Reshaping a nanobody against a ricin B lectin domain

The starting design was a 123-residue nanobody (VHH): QVQLQESGGGLVQAGSSLRLACAATGSSISTLVMGWYRQAPGKQRGMVAIIIIRGILVYADSVKGRFTISRDNAKNTVYLQMNSLKPEDTATYYCHAERFPSGGYPAEPGIYWGQGTQVTVSS

Its target was a ricin B lectin domain-containing protein from Actinomycetes, possibly a single domain of it: MVTATVGTGLASAPATAAAPSAETPSGFVAEPADVTAQSVQLRNRATHRCLEQSYGGATGHVFTAPCHGGTSQTWTWVGGGDFKSLRNLWSQECLDGTSATGRVYTLSCNNGGYQWWKMYANGQIGQYQSGHKLDSNWEGSVYLSPGNTGDYQKWF

Modelled complex:
């Protein structure tokens, strides 16, 4: 029902990682950010499914699912450089991946190269640390693979 | 199933405050992701403030320090306190809720919207 919303925003300086404060029951955010962040849905060009996070064990579970516009499918590009963190709105965790195994998941944001991603003009999303590309399939799996020409590694 | 009713919108001058309320029925808000989105004419609907199920609060950069989201579980109501209002805050404000089924994923969450309440800030 909810239509996907593409937001635009510009960061004027690289974001320095800020430690989150302890949560309060009345709901104050511990540190306001001065940086404008871009929040998007990320839809696979081959499957038309949206990147999503759910509960996981030690890490957040990442998959693709039919697009619904909710917070678990809303990702924010955070940072001022060419490579940026992708933070899930629902969990506030960052997209992360281990290229050696191809696993993609979320963890607490750490501003490290395994959590830095860039969307290229051709639609691929590459991880800074490995150069591998975010990839998916009709079953909804999400993984890192070496770059190829297929639309399963392209997002919009 | 979940129904959301906003109230508290209106026309105010810049620098004023308003408090929006969103009363929910059909589910306890303690189990929902709840928050506020807004849409100005000619713009896309965007997140303003949201409470995720662990009580973490997230705000759009444009409202941090001025707006406060809160909830009252006994009244099943979420509030948006809007201070130091600016003309660029003029928009229709929508209450938003997400309900995840028991057992979670991959089941699609229920997504719910209120009818919207108009906030107009004149200079």
């Amino acid at each position: 029902m909810v239509t996907a919303t593409v937001g635009t925003g510009l960061a004027s300086a690289p974001a320095t990682a800020a430690a989150p404060s302890a949560e309060t029951p009345s709901g104050f955010v511990a540190e306001p950010a001065d940086v404008t962040a871009q929040s998007v849905q990320l839809r696979n060009r081959a499957t038309h499914r949206c990147l999503e996070q759910s509960y996981g064990g030690a890490t957040g579970h990442v998959f693709t699912a039919p697009c619904h516009g909710g917070t678990s499918q809303t990702w924010t590009w955070v940072g001022g450089g060419d490579f940026k963190s992708l933070r899930n709105l629902w969990s506030q965790e960052c997209l992360d991946g281990t290229s050696a195994t191809g696993r993609v998941y979320t963890l607490s944001c750490n501003n490290g190269g395994y959590q830095w991603w860039k969307m290229y003009a051709n639609g691929q999303i590459g991880q800074y640390q490995s150069g591998h590309k975010l990839d998916s399939n009709w079953e909804g799996s999400v993984y890192l693979s070496p770059g190829n020409t297929g639309d399963y590694q392209k997002w919009f | 199933q979940v129904q959301l009713q906003e109230s508290g919108g209106g026309l105010v001058q810049a620098g004023s405050s308003l408090r929006l309320a969103c009363a929910a029925t059909g589910s306890s808000i303690s189990t929902l992701v709840m928050g506020w989105y807004r849409q100005a004419p000619g713009k896309q609907r965007g997140m303003v403030a949201i409470i995720i199920i662990r009580g973490i609060l997230v705000y759009a950069d444009s409202v941090k320090g001025r707006f406060t989201i809160s909830r009252d579980n006994a009244k099943n109501t979420v509030y948006l306190q809007m201070n130091s209002l600016k003309p660029e805050d003029t928009a229709t404000y929508y209450c938003h809720a997400e309900r995840f089924p028991s057992g979670g994923y991959p089941a699609e969450p229920g997504i719910y919207w209120g009818q919207g309440t108009q906030v107009t800030v004149s200079s």

All structures and binding effects described here were computed, not measured in a laboratory. Residues are numbered sequentially along each chain, without an antibody numbering scheme.

The nanobody initially sat on the target through its binding loops CDR2 and CDR3. In CDR2, Ile52 rested against target Trp90 and Ser91, Ile53 against Tyr55 and Trp90, and Val58 against Leu89 and Gln92. In CDR3, Glu98 lay over target Gly70 and Thr71, hydrogen bonding to the latter's backbone and side chain. Binder Phe100 met target Ser72 and Trp90, and Pro109 met His68. Binder Tyr105 nestled against target Gln53, Ser54 and Phe63 and hydrogen bonded to the Gln53 backbone. This design was the first reference, the running best from which each candidate was made.

1. The substitutions p.Ile52Leu/p.Glu108Ser, in CDR2 and CDR3, were predicted to be beneficial and entered the reference. Leu52 kept target Trp90 but left Ser91. Glu108 had only grazed target His68, whereas Ser108 hydrogen bonded to target Glu52, an acid that plausibly preferred a hydroxyl to another negative charge. The pose shifted, bringing binder Ile50, Pro106 and Ile111 onto target Thr71, His61 and His68, respectively, at the expense of contacts with Tyr55, Gln92 and Phe63. Neither substitution could be credited alone.

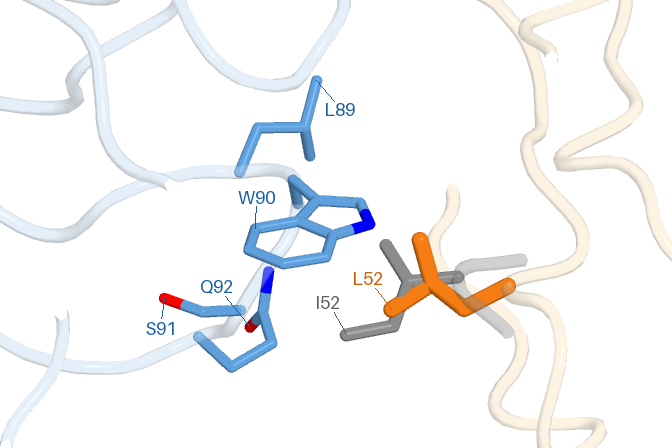
Close-up of p.Ile52Leu, with the old side chain gray, the new one orange, and target Leu89, Trp90, Ser91 and Gln92 blue. Throughout, dashed lines are the polar contacts of just the one model drawn; the discussion ignores those that don't recur across predictions.

2. With p.Val33Leu/p.Ser108Gln/p.Ile111Val, spanning CDR1 and CDR3, predicted binding was weaker. Leu33 settled against target Thr71, which valine had only brushed, but Gln108 traded the bond to target Glu52 for one to His68, and the shorter Val111 scarcely reached His68. Binder Phe100 also lost target Ser72, and Pro106 lost His61. Any of these losses may have mattered.

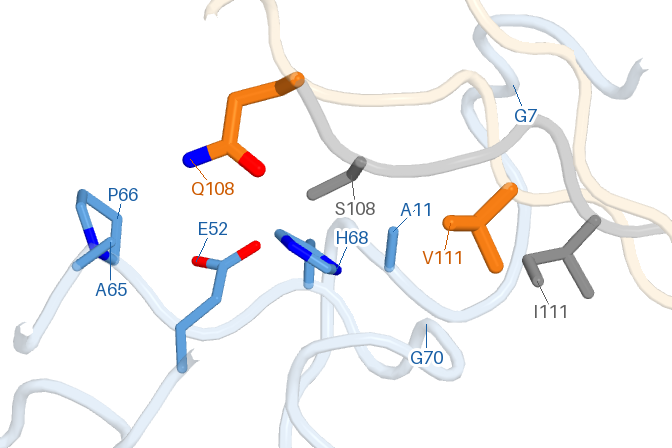
The substitutions p.Ser108Gln/p.Ile111Val near target Glu52, His68 and Gly70.

3. The CDR3 candidate p.Pro106Ser underperformed in silico. Proline's ring had leaned on target His61, while serine merely skimmed Ser54, Tyr55, His61 and Phe63. The small polar side chain apparently gave up packing without earning a hydrogen bond.

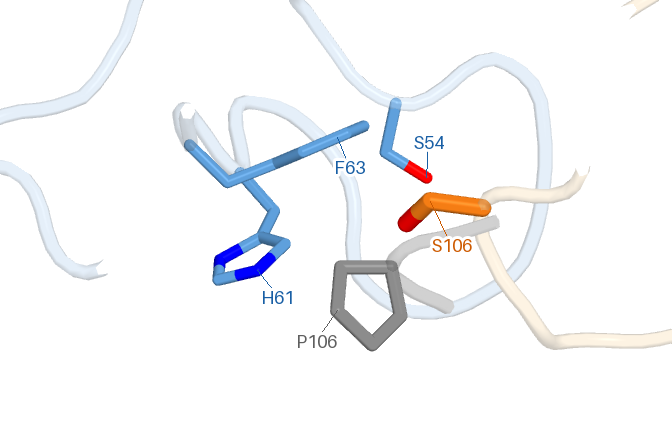
The p.Pro106Ser site with target Ser54, His61 and Phe63.

4. Next door, p.Ala107Arg was predicted to be neutral, leaving the reference unchanged. Alanine and arginine alike made only glancing contact with target Ser54 and Phe63, so the added length and charge seemed to find no partner.

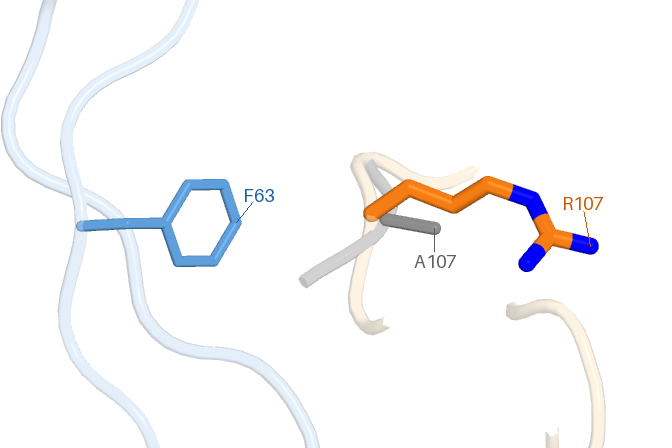
The p.Ala107Arg site near target Phe63, with the old binder overlaid on the new pose.

5. Substituting p.Pro106Met left predicted binding about the same, and proline stayed. Methionine preserved the nonpolar contact with target His61 and added a hydrogen bond from its backbone to Ser54. The contacts did not explain why that bond brought no gain.

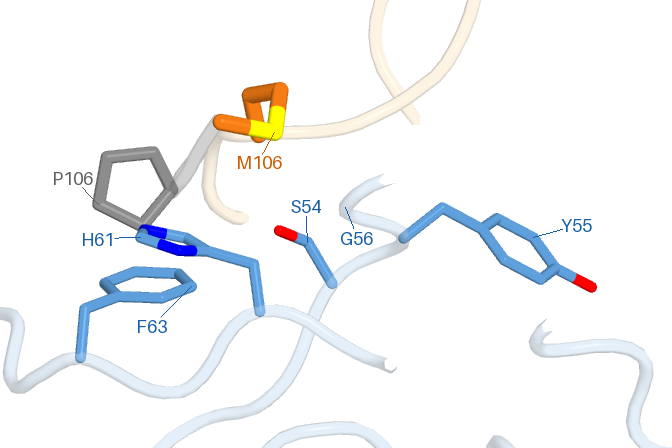
The p.Pro106Met substitution among target Ser54, Tyr55, Gly56, His61 and Phe63.

6. The pair p.Val33Pro/p.Ile111Met was far inferior by the score. Met111 retained target His68 and added Gly70, while position 33 lost only a faint touch on Thr71, so the contacts hardly accounted for the drop. Proline, which restricts the backbone and lacks an amide hydrogen, may have strained CDR1, but it was not tested alone.

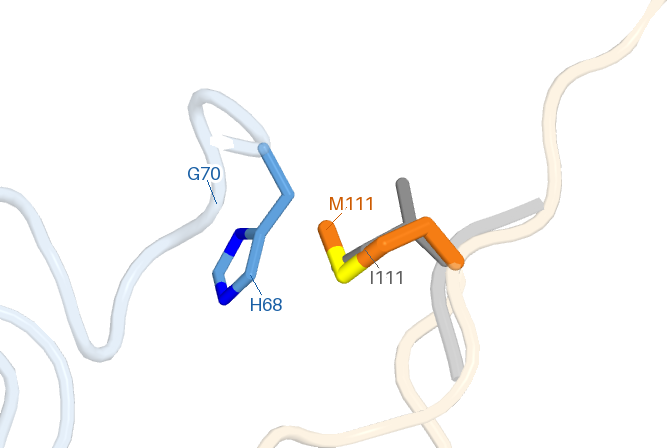
The p.Ile111Met site beside target His68 and Gly70, with the old binder overlaid on the new pose.

7. In CDR2, p.Val58Phe outperformed the reference in silico and was carried forward. Valine had reached only target Leu89, whereas the phenyl ring spanned Leu89 and Gln92, probably covering that surface more fully. As the pose adjusted, Tyr37 in the binder's framework gained a hydrogen bond to the backbone of target Gly69.

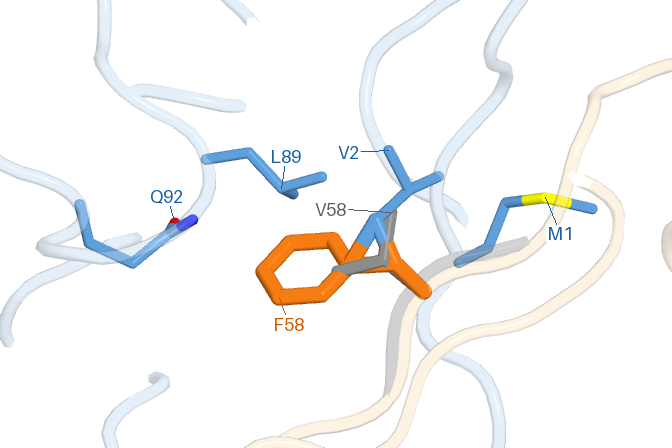
The p.Val58Phe site near target Leu89 and Gln92, with the old binder superimposed on the new pose.

8. Back in CDR3, p.Pro106Gly was predicted to be deleterious. Glycine's backbone bonded to target Ser54, and binder Tyr105 moved against target Gly56 and His61. In this loop, those gains apparently did not repay the loss of proline's rigidity and its own contact with His61.

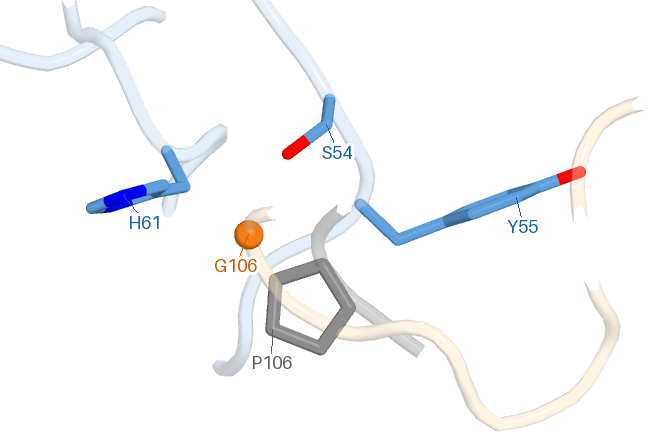
The p.Pro106Gly substitution beside target Ser54, Tyr55 and His61.

9. For the CDR2 combination p.Ile50Thr/p.Leu52Trp/p.Tyr59Arg, predicted binding was much weaker. Ile50 had rested on target Thr71 and Leu52 on Trp90, while Tyr59 had no consistent partner. The candidate could not be placed reliably, so its contacts were unknown. Lost packing at 50 and crowding at 52 were only possible explanations.

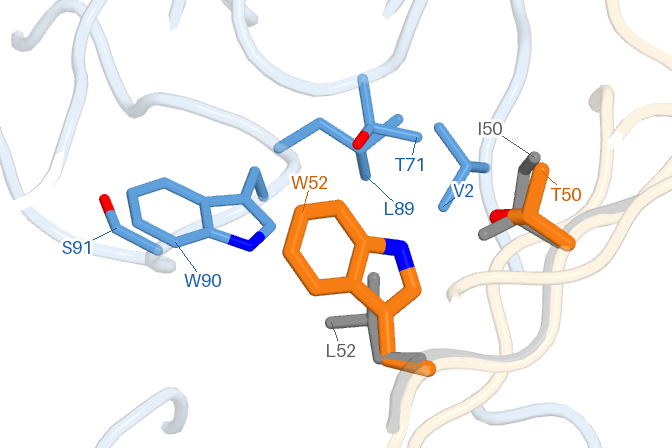
The substitutions p.Ile50Thr/p.Leu52Trp, laid onto the earlier design's pose near target Thr71, Leu89 and Trp90.

10. Combining CDR2 and CDR3 changes, p.Gly55Asn/p.Phe100Met was inferior by the score. Asn55 brushed target Ser21, where glycine had made no lasting contact. Met100 held target Trp90 but lost Ser72, while binder Pro106 gained target Phe63. A flexible chain may have fitted less well than the flat ring, although Asn55 could also have contributed.

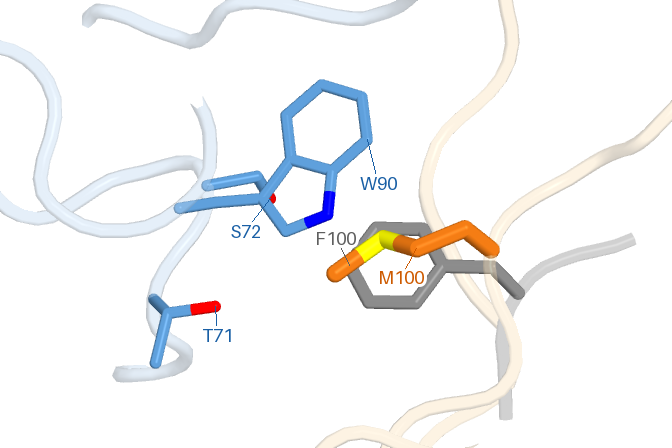
The p.Phe100Met substitution with target Thr71, Ser72 and Trp90.

11. The CDR3 substitution p.Ser102Arg roughly matched the reference in silico and was not kept. Neither side chain engaged the target consistently, as would suit a position outside the interface.

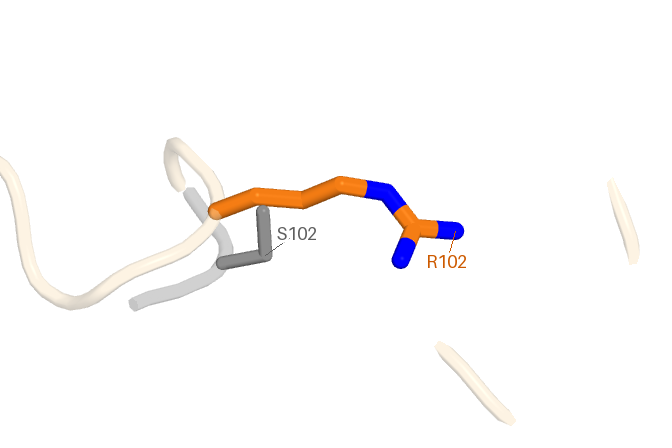
The p.Ser102Arg site, with no target residue close enough to draw.

12. With p.Gly103Arg/p.Pro106Gly/p.Ala107Glu, all in CDR3, predicted binding was stronger, and this became the reference. Arg103 laid its long side chain against target Tyr55, where glycine had lacked a partner, while Glu107 stayed peripheral. Gly106 exchanged proline's His61 contact for a backbone bond to target Ser54, which the backbone of binder Gly104 also bonded. Binder Tyr105 gained packing against target Gly56 and a hydrogen bond to His61. Since Gly106 alone had been unfavorable, its value appeared to depend on one or both accompanying substitutions.

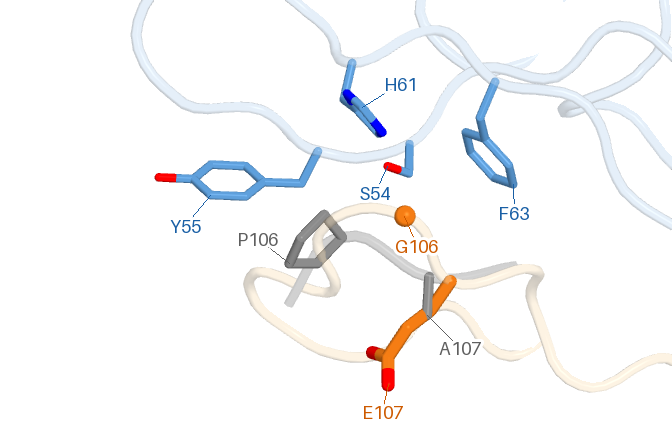
The substitutions p.Pro106Gly/p.Ala107Glu near target Ser54, Tyr55, His61 and Phe63.

13. The reversal p.Gly106Pro underperformed by a wide margin in silico. Proline regained target His61 but, having no amide hydrogen to donate, was poorly equipped for the Ser54 bond, which disappeared. Binder Tyr105 also lost its Gly56 contact and His61 bond. A residue that had suited the earlier loop apparently conflicted with this one.

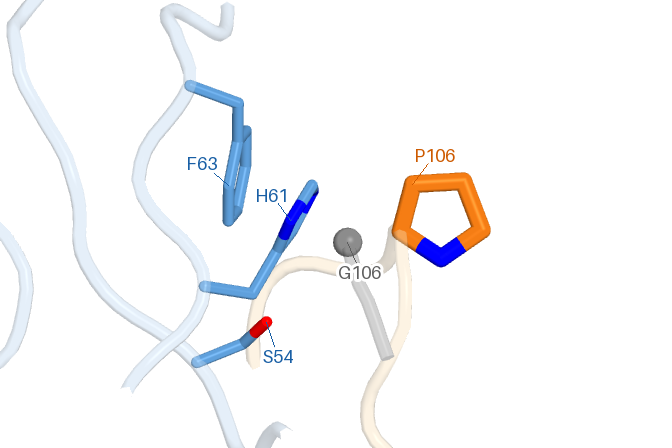
The p.Gly106Pro substitution beside target Ser54, His61 and Phe63.

14. At the same position, p.Gly106Glu was predicted to be strongly deleterious. Glutamate lay against target His61, but the backbone bonds from binder positions 104 and 106 to Ser54 vanished, as did Tyr105's bond to His61. The problem therefore seemed broader than proline's rigidity.

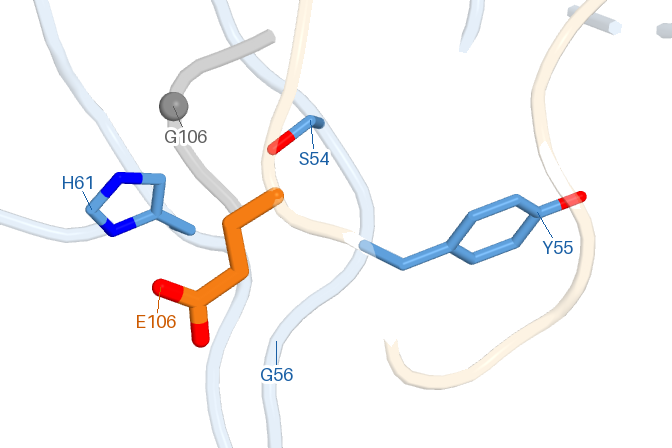
The p.Gly106Glu site with target Ser54, Tyr55, Gly56 and His61, the old binder overlaid on the new pose.

15. The aromatic substitution p.Gly106Trp was far inferior by the score. Tryptophan took up target His61, while binder Tyr105 lost both its packing and its bond there, and the backbone bonds to Ser54 broke again. A side chain at 106 probably kept this loop from settling closely.

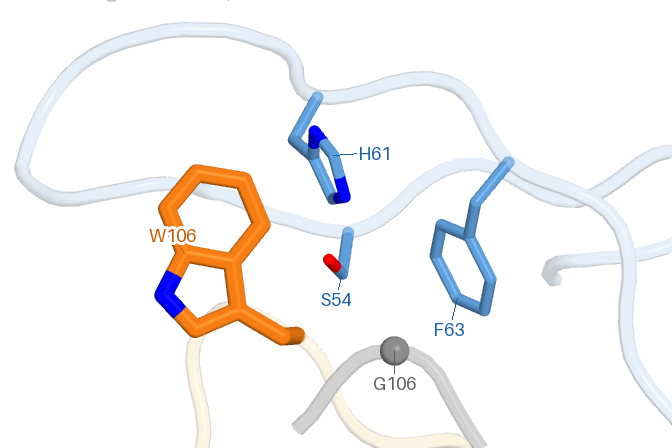
The p.Gly106Trp substitution near target Ser54, His61 and Phe63.

16. The CDR3 pair p.Ser102Arg/p.Tyr105Ile was about level by the score and was not adopted. Position 102 still had no steady partner. Ile105 lacked tyrosine's hydrogen bond to target His61 but kept contact with Gly56 and His61 and added Tyr55, which may have compensated.

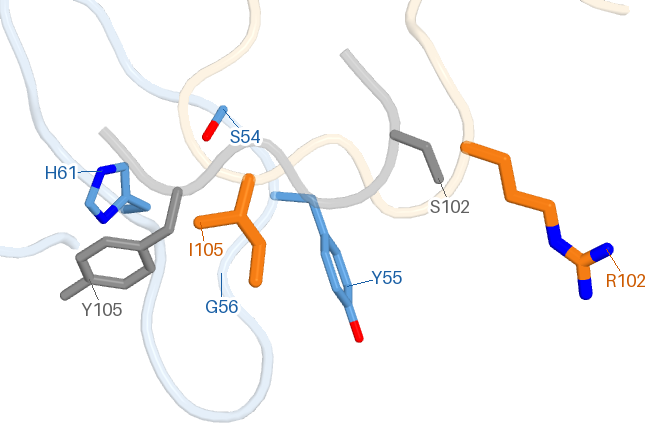
The substitutions p.Ser102Arg/p.Tyr105Ile with target Ser54, Tyr55, Gly56 and His61.

The best design overall was candidate 12, with a confidently modelled interface and far stronger predicted binding than the start. It carried p.Ile52Leu/p.Val58Phe/p.Gly103Arg/p.Pro106Gly/p.Ala107Glu/p.Glu108Ser.

Its sequence was: QVQLQESGGGLVQAGSSLRLACAATGSSISTLVMGWYRQAPGKQRGMVAIILIRGILFYADSVKGRFTISRDNAKNTVYLQMNSLKPEDTATYYCHAERFPSRGYGESPGIYWGQGTQVTVSS

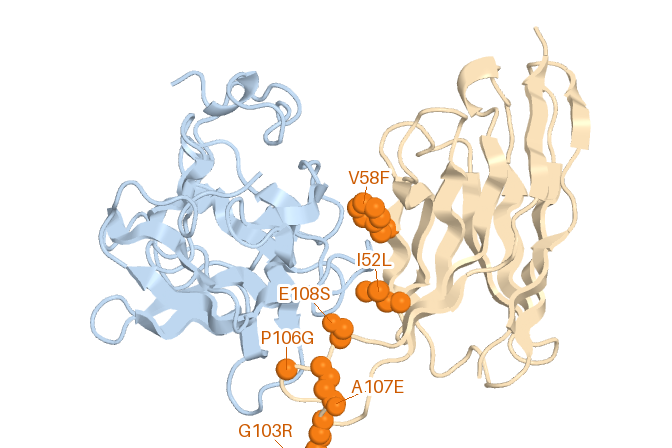
The whole final complex, with the target pale blue, the binder pale orange and side chains that differ from the start as orange spheres.

Against this target, the predictions favored nonpolar packing alongside well-placed hydrogen bonds. On one side, binder Met47 and aromatic Phe58 covered target Leu89, Ile50 met Thr71, and the ring of Phe100 covered Ser72 and Trp90. Nearby, the binder's acidic Glu98 bonded to target Thr71 and Tyr37 to Gly69, while nonpolar Pro109 and Ile111 rested on His68. A small hydroxyl at binder position 108 suited target Glu52.

On the other side, the predictions favored a CDR3 backbone drawn close to target Ser54 through Gly104 and Gly106, with Arg103 against target Tyr55 and a tyrosine or isoleucine at 105 against Gly56 and His61. Positions 102 and 107 tolerated charge. The clearest thing to avoid was replacing Gly106 once Arg103 and Glu107 were present. Proline at 33, methionine at 100 and extensive changes to CDR2 also warranted caution, although each was tested only in combination.